# Designing an antibody Fv against an RQC P-site tRNA stabilizing factor

The target is the RQC P-site tRNA stabilizing factor from Oscillospiraceae.

Target sequence: MRLDKYLKVSRIIKRRTVANEVCDAGKAVVNGKVARASYDVKVGDVVELNFESRSVKFRVDKVVETIRKEDVSSMYTPL

Starting Fv, numbered sequentially along each chain: VH: QITLKESGPTLVKPTQTLTLTCTVSGFSLTSYYVHWIRQPPGKALEWLGVIRTTGKTYYNAAFMSRLTITKDNSKNQVVLTMNNMDPVDTATYYCARREPGLRKFDYWGQGTLVTVSS VL: DIQMTQSPSSLSASVGDRVTITCKASQDIDNYLAWYQQKPGKAPKLLIYDASNLHTGVPDRFSGSGYGTDFTFTISSLQPEDIATYFCQQFYDPPYTFGQGTKLEIK

Backbone model:
């Protein structure tokens, strides 16, 4: 699954176009390496989203195409 | 220190091409978007367009036929070119920074007034 | 294009008053709205983004609320330095559009 889609499906980022912007701007780091929006996300990946004022870091626990809103917390573990 | 500064001519004749340069400091054009926004005297701000970190551009449809935005990342410069200027294009022209993924223009240049008159 | 309609267009108030300005979008824009202050001859200054988030360094007498189409900007206790024009701007879809502004004066 593409990283931008994963961020949207997991609801870490509300709009896919915004997830794409974040990745294309080099703000997403996967396992210590800057990742493009097209990066193929794997279970166990450690993802960090780096903004000027703060960062969001998590481990990928589940990669699924669809999920109920109440279940999205099962997709990742905050770090 | 984050800054943006617009430079270029302050007087342009009708039909001429306007070229404005936004020189940035304190951040990289590979990490932030730069937008161009203008304000006609006594009127609302008008969004003209954006150049993204990748160099991809998006323009307001009202201006896109005569508007070009380019950049040089190594020179910290973003350039606005607007063809076929008309007296109605008289405005203060601003460049503004946006962090990708965020919805705010957090830093603006001081603006430059461009008068279009014969 | 998304139209942003502000009211009132001008407002006169006393120091210490609570001031409220409204902004209405022509379509649902979620909370993707910013508020700016602009003094004569100066660039706009960001006050609030995402409808209610106070930008760093902005005094807490400024606040915003709203979702969808109806948004409110409030100054809880007007100060002399708050004389300016205030305007909203939507960040939902380009072209990013601005309200016509509300000119705020002291009585």

Every structure and outcome here is computed rather than measured, so treat each as a prediction model's plausible guess.

## The CDR loops around target E21, K27 and R15

Q: Trial 1 pairs heavy-chain R52I with heavy-chain P100G. How does it compare with the starting design?

A: Predicted affinity is far lower. Originally, R52 in CDR-H2 forms a salt bridge with target E21, and P100 in CDR-H3 rests against target A25 and K27. The variant cannot be placed reliably. Lost charge or a floppier loop could be responsible.

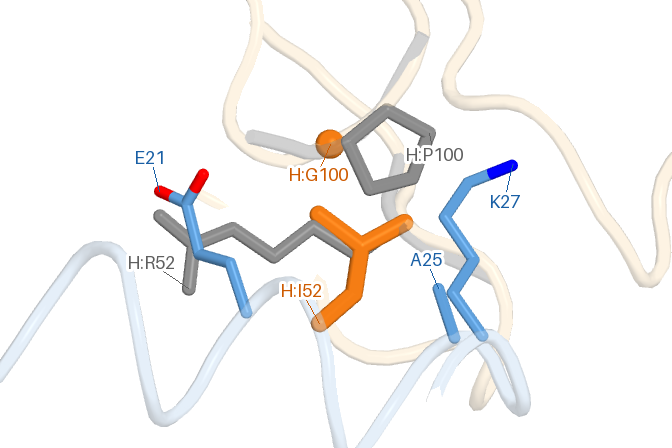
Heavy-chain R52I and P100G are overlaid on the earlier pose near target E21, A25 and K27, with old side chains gray, new ones orange and target residues blue. Throughout, dashed lines are the polar contacts of just the one model drawn; the text goes by what most predictions agree on, which may be fewer bonds.

Q: What does heavy-chain G101N do in trial 2?

A: It badly underperforms in silico. The backbone of G101, in CDR-H3, hydrogen bonds to target E21. With asparagine the model finds no dependable pose, perhaps because this spot needs glycine's small size or flexibility.

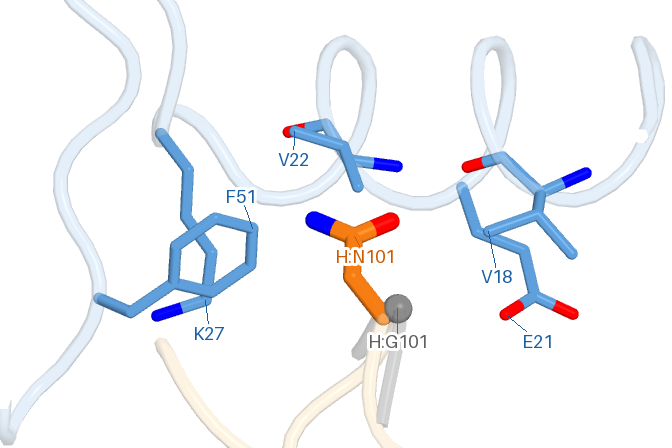
Heavy-chain G101N is overlaid on the earlier pose near target V18, E21 and V22.

Q: Trial 3 makes light-chain D93A. What follows?

A: The variant is less likely to bind, by the model. Alanine cannot keep this CDR-L3 aspartate's salt bridge to target R15, which may explain why the placement becomes uncertain.

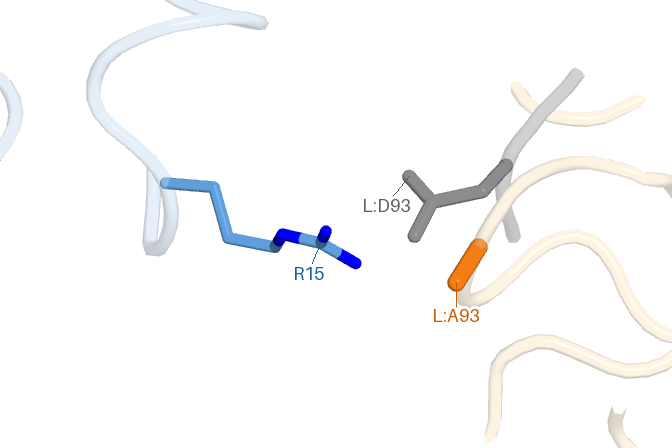
Light-chain D93A is shown with target R15.

Q: How do heavy-chain P100Y and light-chain Y32Q fare in trial 4?

A: Predicted affinity falls sharply. A bulky ring replaces the proline beside target A25 and K27, while CDR-L1 loses the tyrosine lying against target R15. No trustworthy pose remains, and neither substitution can be blamed alone.

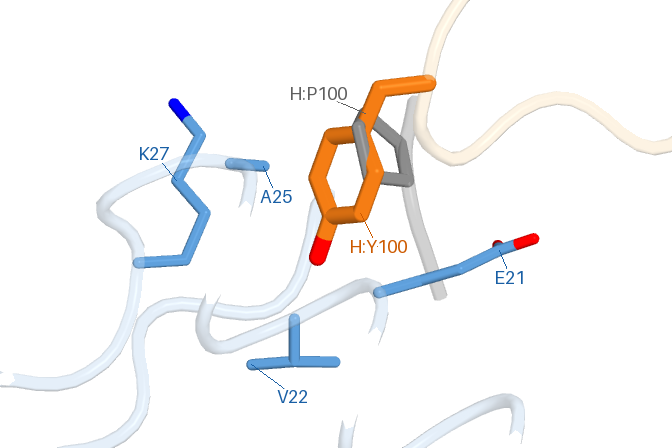
Heavy-chain P100Y appears with target E21, V22, A25 and K27.

Q: What comes of heavy-chain R52Y and L102S in trial 5?

A: The pair is much less likely to bind, by the model. It removes both the charge facing target E21 and the CDR-H3 leucine touching target F51. Either loss could matter, and the new contacts are unresolved.

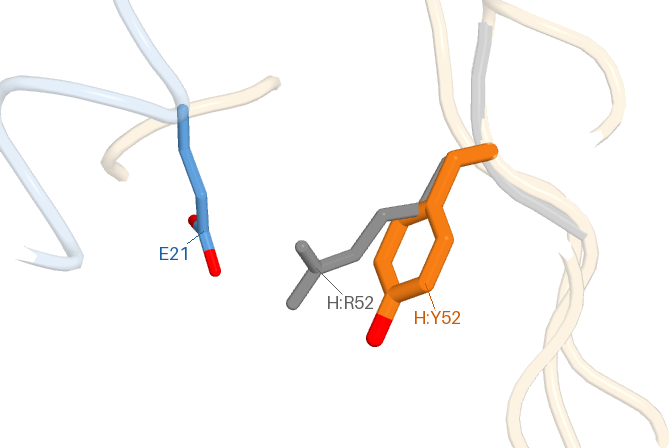
Heavy-chain R52Y is overlaid on the earlier pose beside target E21.

Q: Trial 6 combines heavy-chain R97L and P100E. What happens?

A: It underperforms in silico by a wide margin. Leucine cannot reproduce the salt bridge from R97, in CDR-H3, to target E52, and glutamate may fit poorly where proline meets target A25 and K27. Without a reliable pose, both explanations are tentative.

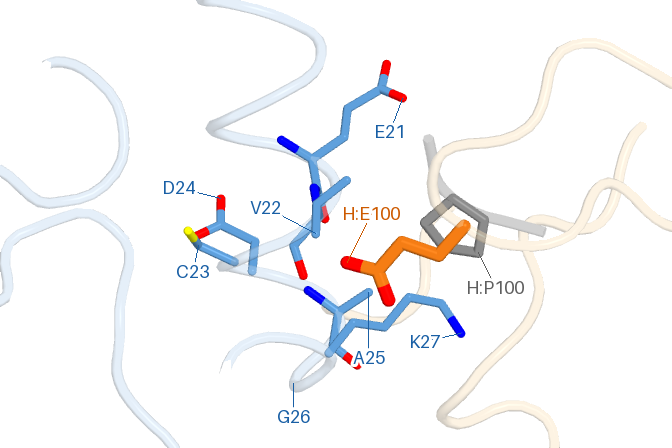
Heavy-chain P100E is overlaid on the earlier pose near target D24, A25 and K27.

Q: What about heavy-chain Y33E in trial 7?

A: Predicted affinity is much lower, so the starting design remains the running best. Y33, in CDR-H1, leans on target E21. A glutamate here would plausibly repel that acid, and the model settles on no clear arrangement.

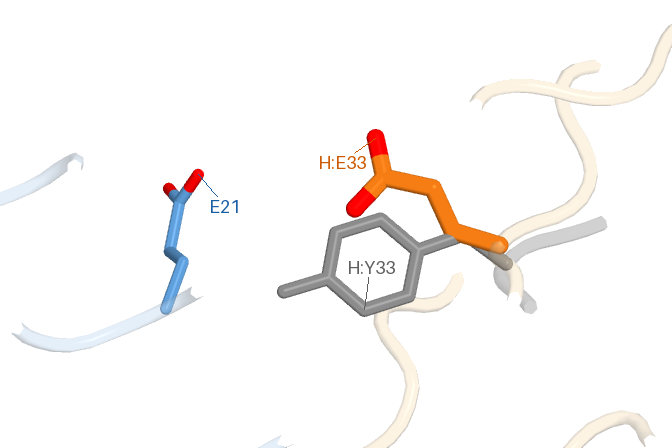
Heavy-chain Y33E is shown with target E21.

## The heavy chain near target D24 and A25

Q: What does heavy-chain T54R do in trial 8?

A: Predicted affinity is higher, and this becomes the running best. T54, in CDR-H2, only grazes target D24, whereas the longer arginine lies against it and forms a salt bridge. Heavy-chain T53 also gains contact with target A25. These gains apparently outweigh the nearby positive charge of target R36.

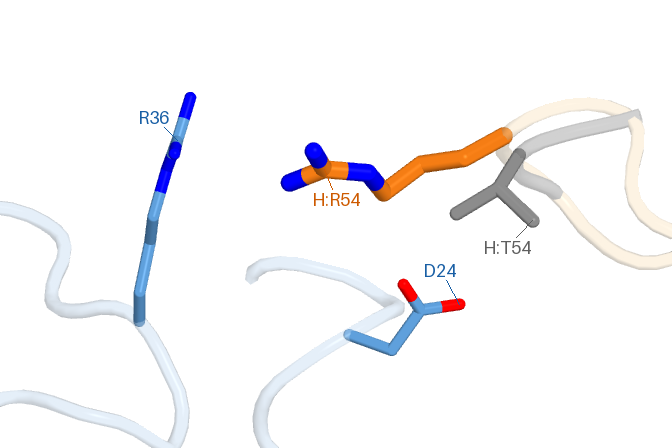
Heavy-chain T54R appears with target D24 and R36.

Q: How does heavy-chain S31T fare in trial 9?

A: It roughly ties the running best in silico and is not kept. Serine in CDR-H1 skims target K27, and threonine skims target A25 and K27, so the extra methyl seems to add little.

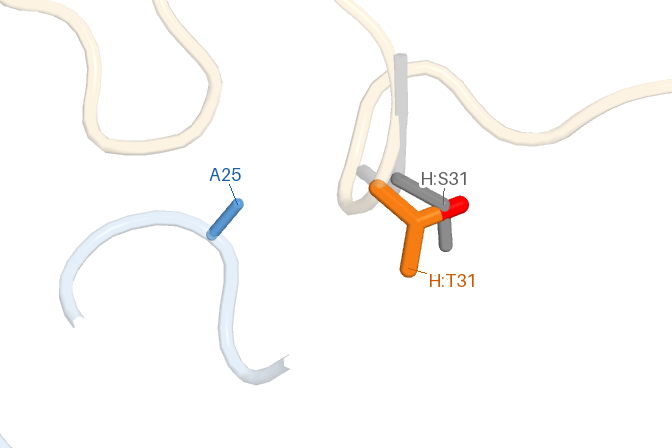
Heavy-chain S31T is shown with target A25.

## Contacts with target K14, R15 and E21

Q: Trial 10 makes light-chain Y92F. What is the result?

A: Predicted affinity is about the same, and tyrosine stays. Either CDR-L3 residue rests against target R15 and hydrogen bonds to it through the backbone, suggesting that the hydroxyl is dispensable.

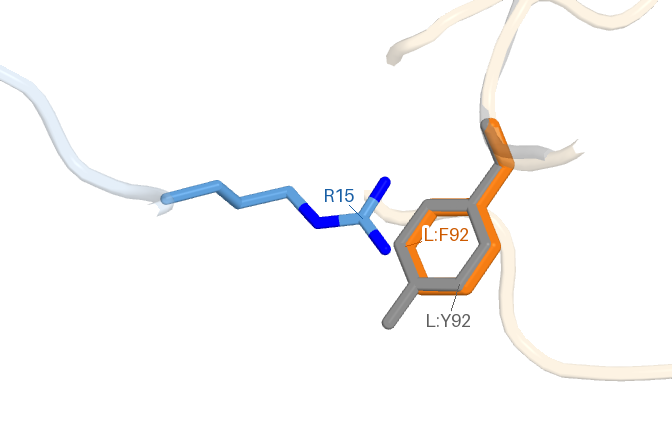
Light-chain Y92F appears beside target R15.

Q: What does heavy-chain R52Y do alone in trial 11?

A: It underperforms the running best in silico. The salt bridge to target E21 gives way to a faint touch. The disturbance seems to spread: heavy-chain G101 loses its hydrogen bond to target E21, and heavy-chain T53 and light-chain Y92 lose their packing against target A25 and R15, respectively.

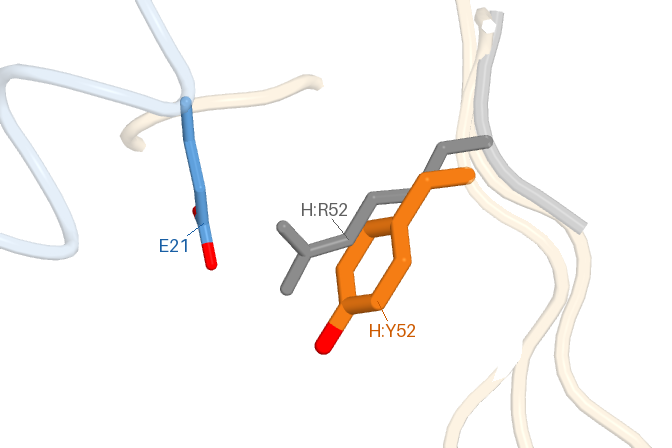
Heavy-chain R52Y is shown with target E21.

Q: What follows from light-chain Y32D in trial 12?

A: The variant is more likely to bind, by the model, and becomes the running best. A ring against target R15 is traded for a salt bridge to target K14, and light-chain N31 gains a hydrogen bond to that lysine. An acid appears to suit this basic loop better than an aromatic does.

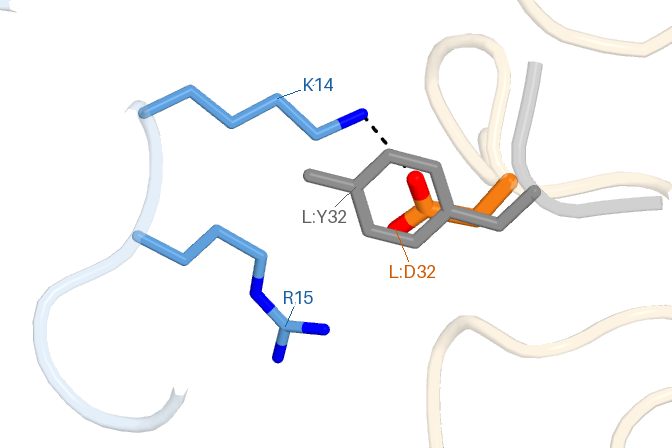
Light-chain Y32D appears with target K14 and R15.

Q: How do heavy-chain R52N and G101V fare in trial 13?

A: Predicted affinity drops steeply. In the running best, R52 now pairs with target D24, while the G101 backbone still bonds to target E21. The variant has no credible placement, possibly because of the lost charge, crowding by valine, or both.

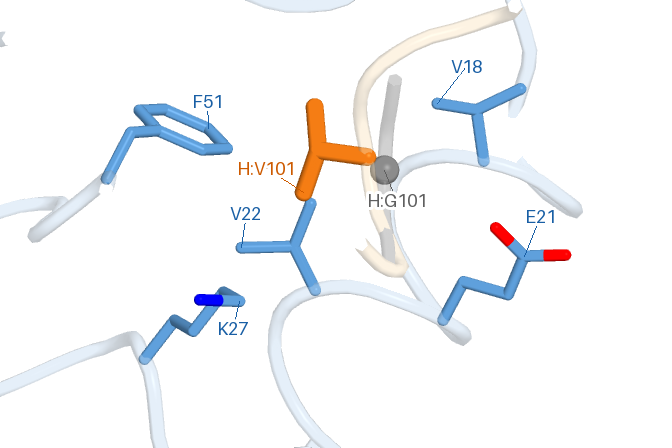
Heavy-chain G101V is overlaid on the earlier pose near target V18, E21 and V22.

Q: Trial 14 joins heavy-chain R97P with light-chain D93L. What happens?

A: It heavily underperforms in silico. The substitutions remove the side chains that form salt bridges with target E52 and R15, respectively, and proline may also distort the base of CDR-H3. The pose is uncertain, and these effects cannot be separated.

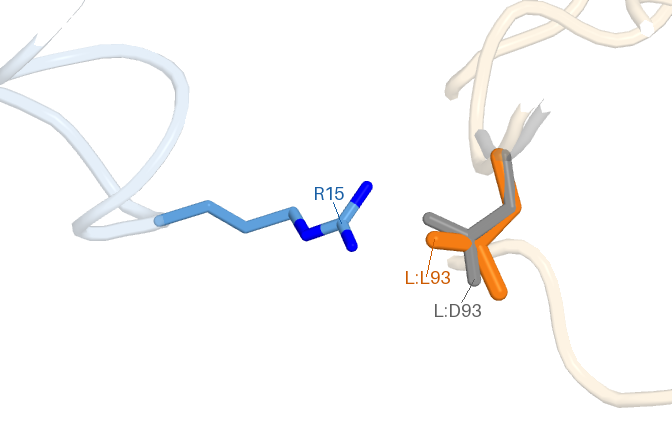
Light-chain D93L is overlaid on the earlier pose beside target R15.

## CDR-H3 and CDR-L1 near target F51 and K14

Q: What comes of heavy-chain L102I and R103L in trial 15?

A: The pair outperforms the running best in silico, and both are carried forward. I102 keeps leucine's contact with target F51. R103 sits near the like charge of target K14, whereas neutral L103 just brushes target R15. Light-chain D32 gains a salt bridge to target R15, although light-chain D30 and D93 lose theirs to target K14 and R15. Reduced repulsion is a plausible cause, but neither substitution is tested alone.

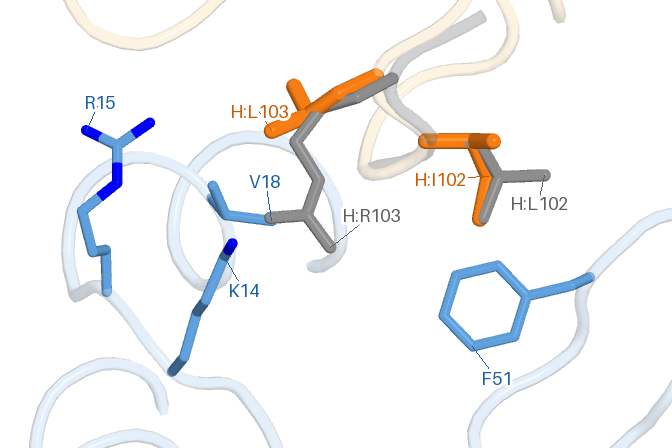
Heavy-chain L102I and R103L appear with target K14, R15, V18 and F51.

Q: What does heavy-chain E99M do in trial 16?

A: Predicted affinity is far lower. Despite lying near the acid of target E52, E99 in CDR-H3 hydrogen bonds to that residue's backbone, forms a salt bridge with target K27, and nestles against both and target F51. Methionine merely grazes target E52, and heavy-chain P100 and I102 lose their packing against target K27 and F51. New hydrogen bonds from heavy-chain Y33 and R52 to target D24 and N20 apparently cannot compensate.

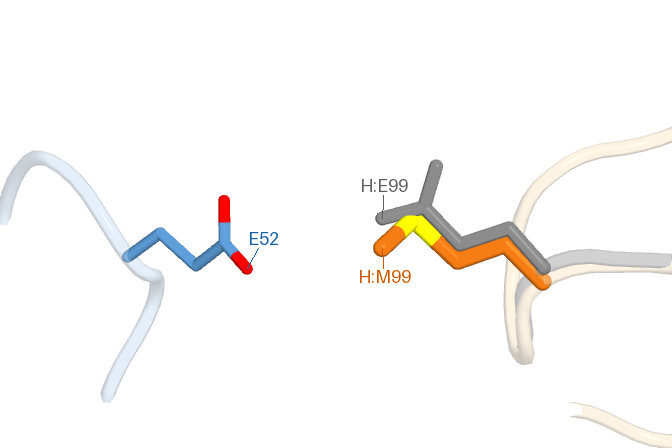
Heavy-chain E99M is shown near target E52, with the old binder overlaid on the new pose.

Q: And heavy-chain E99L in trial 17?

A: It is much less likely to bind, by the model. Leucine keeps only a light touch on target E52, and the pose shifts. Heavy-chain Y32 and R97 lose their bonds to target E52, and heavy-chain R54 no longer packs against target D24. The hydrogen bonds gained with methionine reappear, and heavy-chain L103 meets target V18. Both variants suggest that hydrophobic bulk cannot replace this carboxylate.

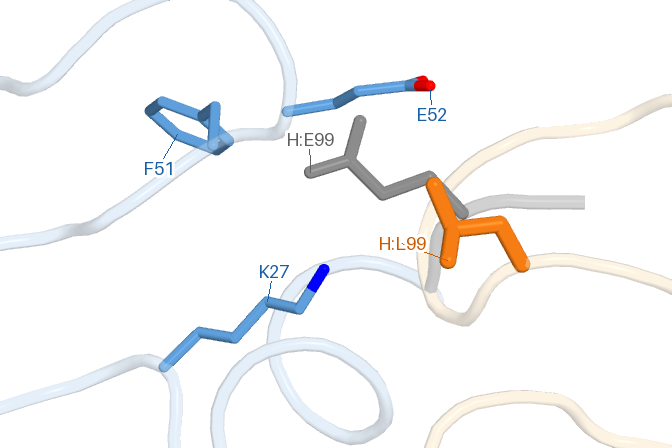
Heavy-chain E99L appears with target K27, F51 and E52.

Q: How does light-chain N31D fare in trial 18?

A: Predicted affinity is essentially unchanged, so asparagine stays. The CDR-L1 hydrogen bond to target K14 becomes a salt bridge, and light-chain D50 also pairs with that lysine. The contacts do not explain the lack of gain.

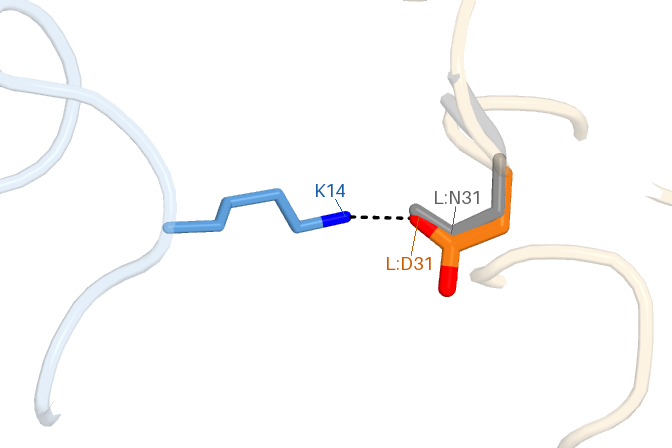
Light-chain N31D is shown with target K14.

## The whole interface

The overall best carries heavy-chain T54R, L102I and R103L with light-chain Y32D. It far outperforms the starting design in silico, and its interface is confidently predicted.

Final sequence: VH: QITLKESGPTLVKPTQTLTLTCTVSGFSLTSYYVHWIRQPPGKALEWLGVIRTRGKTYYNAAFMSRLTITKDNSKNQVVLTMNNMDPVDTATYYCARREPGILKFDYWGQGTLVTVSS VL: DIQMTQSPSSLSASVGDRVTITCKASQDIDNDLAWYQQKPGKAPKLLIYDASNLHTGVPDRFSGSGYGTDFTFTISSLQPEDIATYFCQQFYDPPYTFGQGTKLEIK

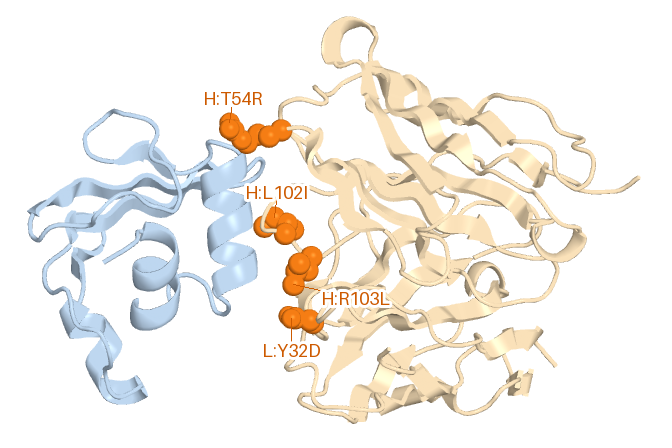
The final complex shows the target in pale blue and the binder in pale orange, with side chains that differ from the start as orange spheres.

The predictions favor matching charge patch by patch. Target E21 and D24 call for arginines at heavy-chain 52, 54 and 98, with heavy-chain Y33 alongside. Target K14 and R15 suit an acid at light-chain 32, either tyrosine or phenylalanine at light-chain 92, and possibly a neutral residue at heavy-chain 103.

In heavy-chain CDR-H3, the model favors glutamate at 99 for target K27 and the E52 backbone, and glycine at 101 for target E21. The best design also keeps heavy-chain R97 for target E52, heavy-chain P100 for target A25 and K27, and a branched hydrophobe at heavy-chain 102 for target F51, though these positions change only in paired substitutions.

The predictions argue against an acid at heavy-chain 33, a hydrophobe at 99, a larger residue at 101, or giving up arginine at 52. Removing light-chain D93 looks costly while it pairs with target R15, yet adding acid near target K14 brings no predicted benefit once light-chain D32 engages it.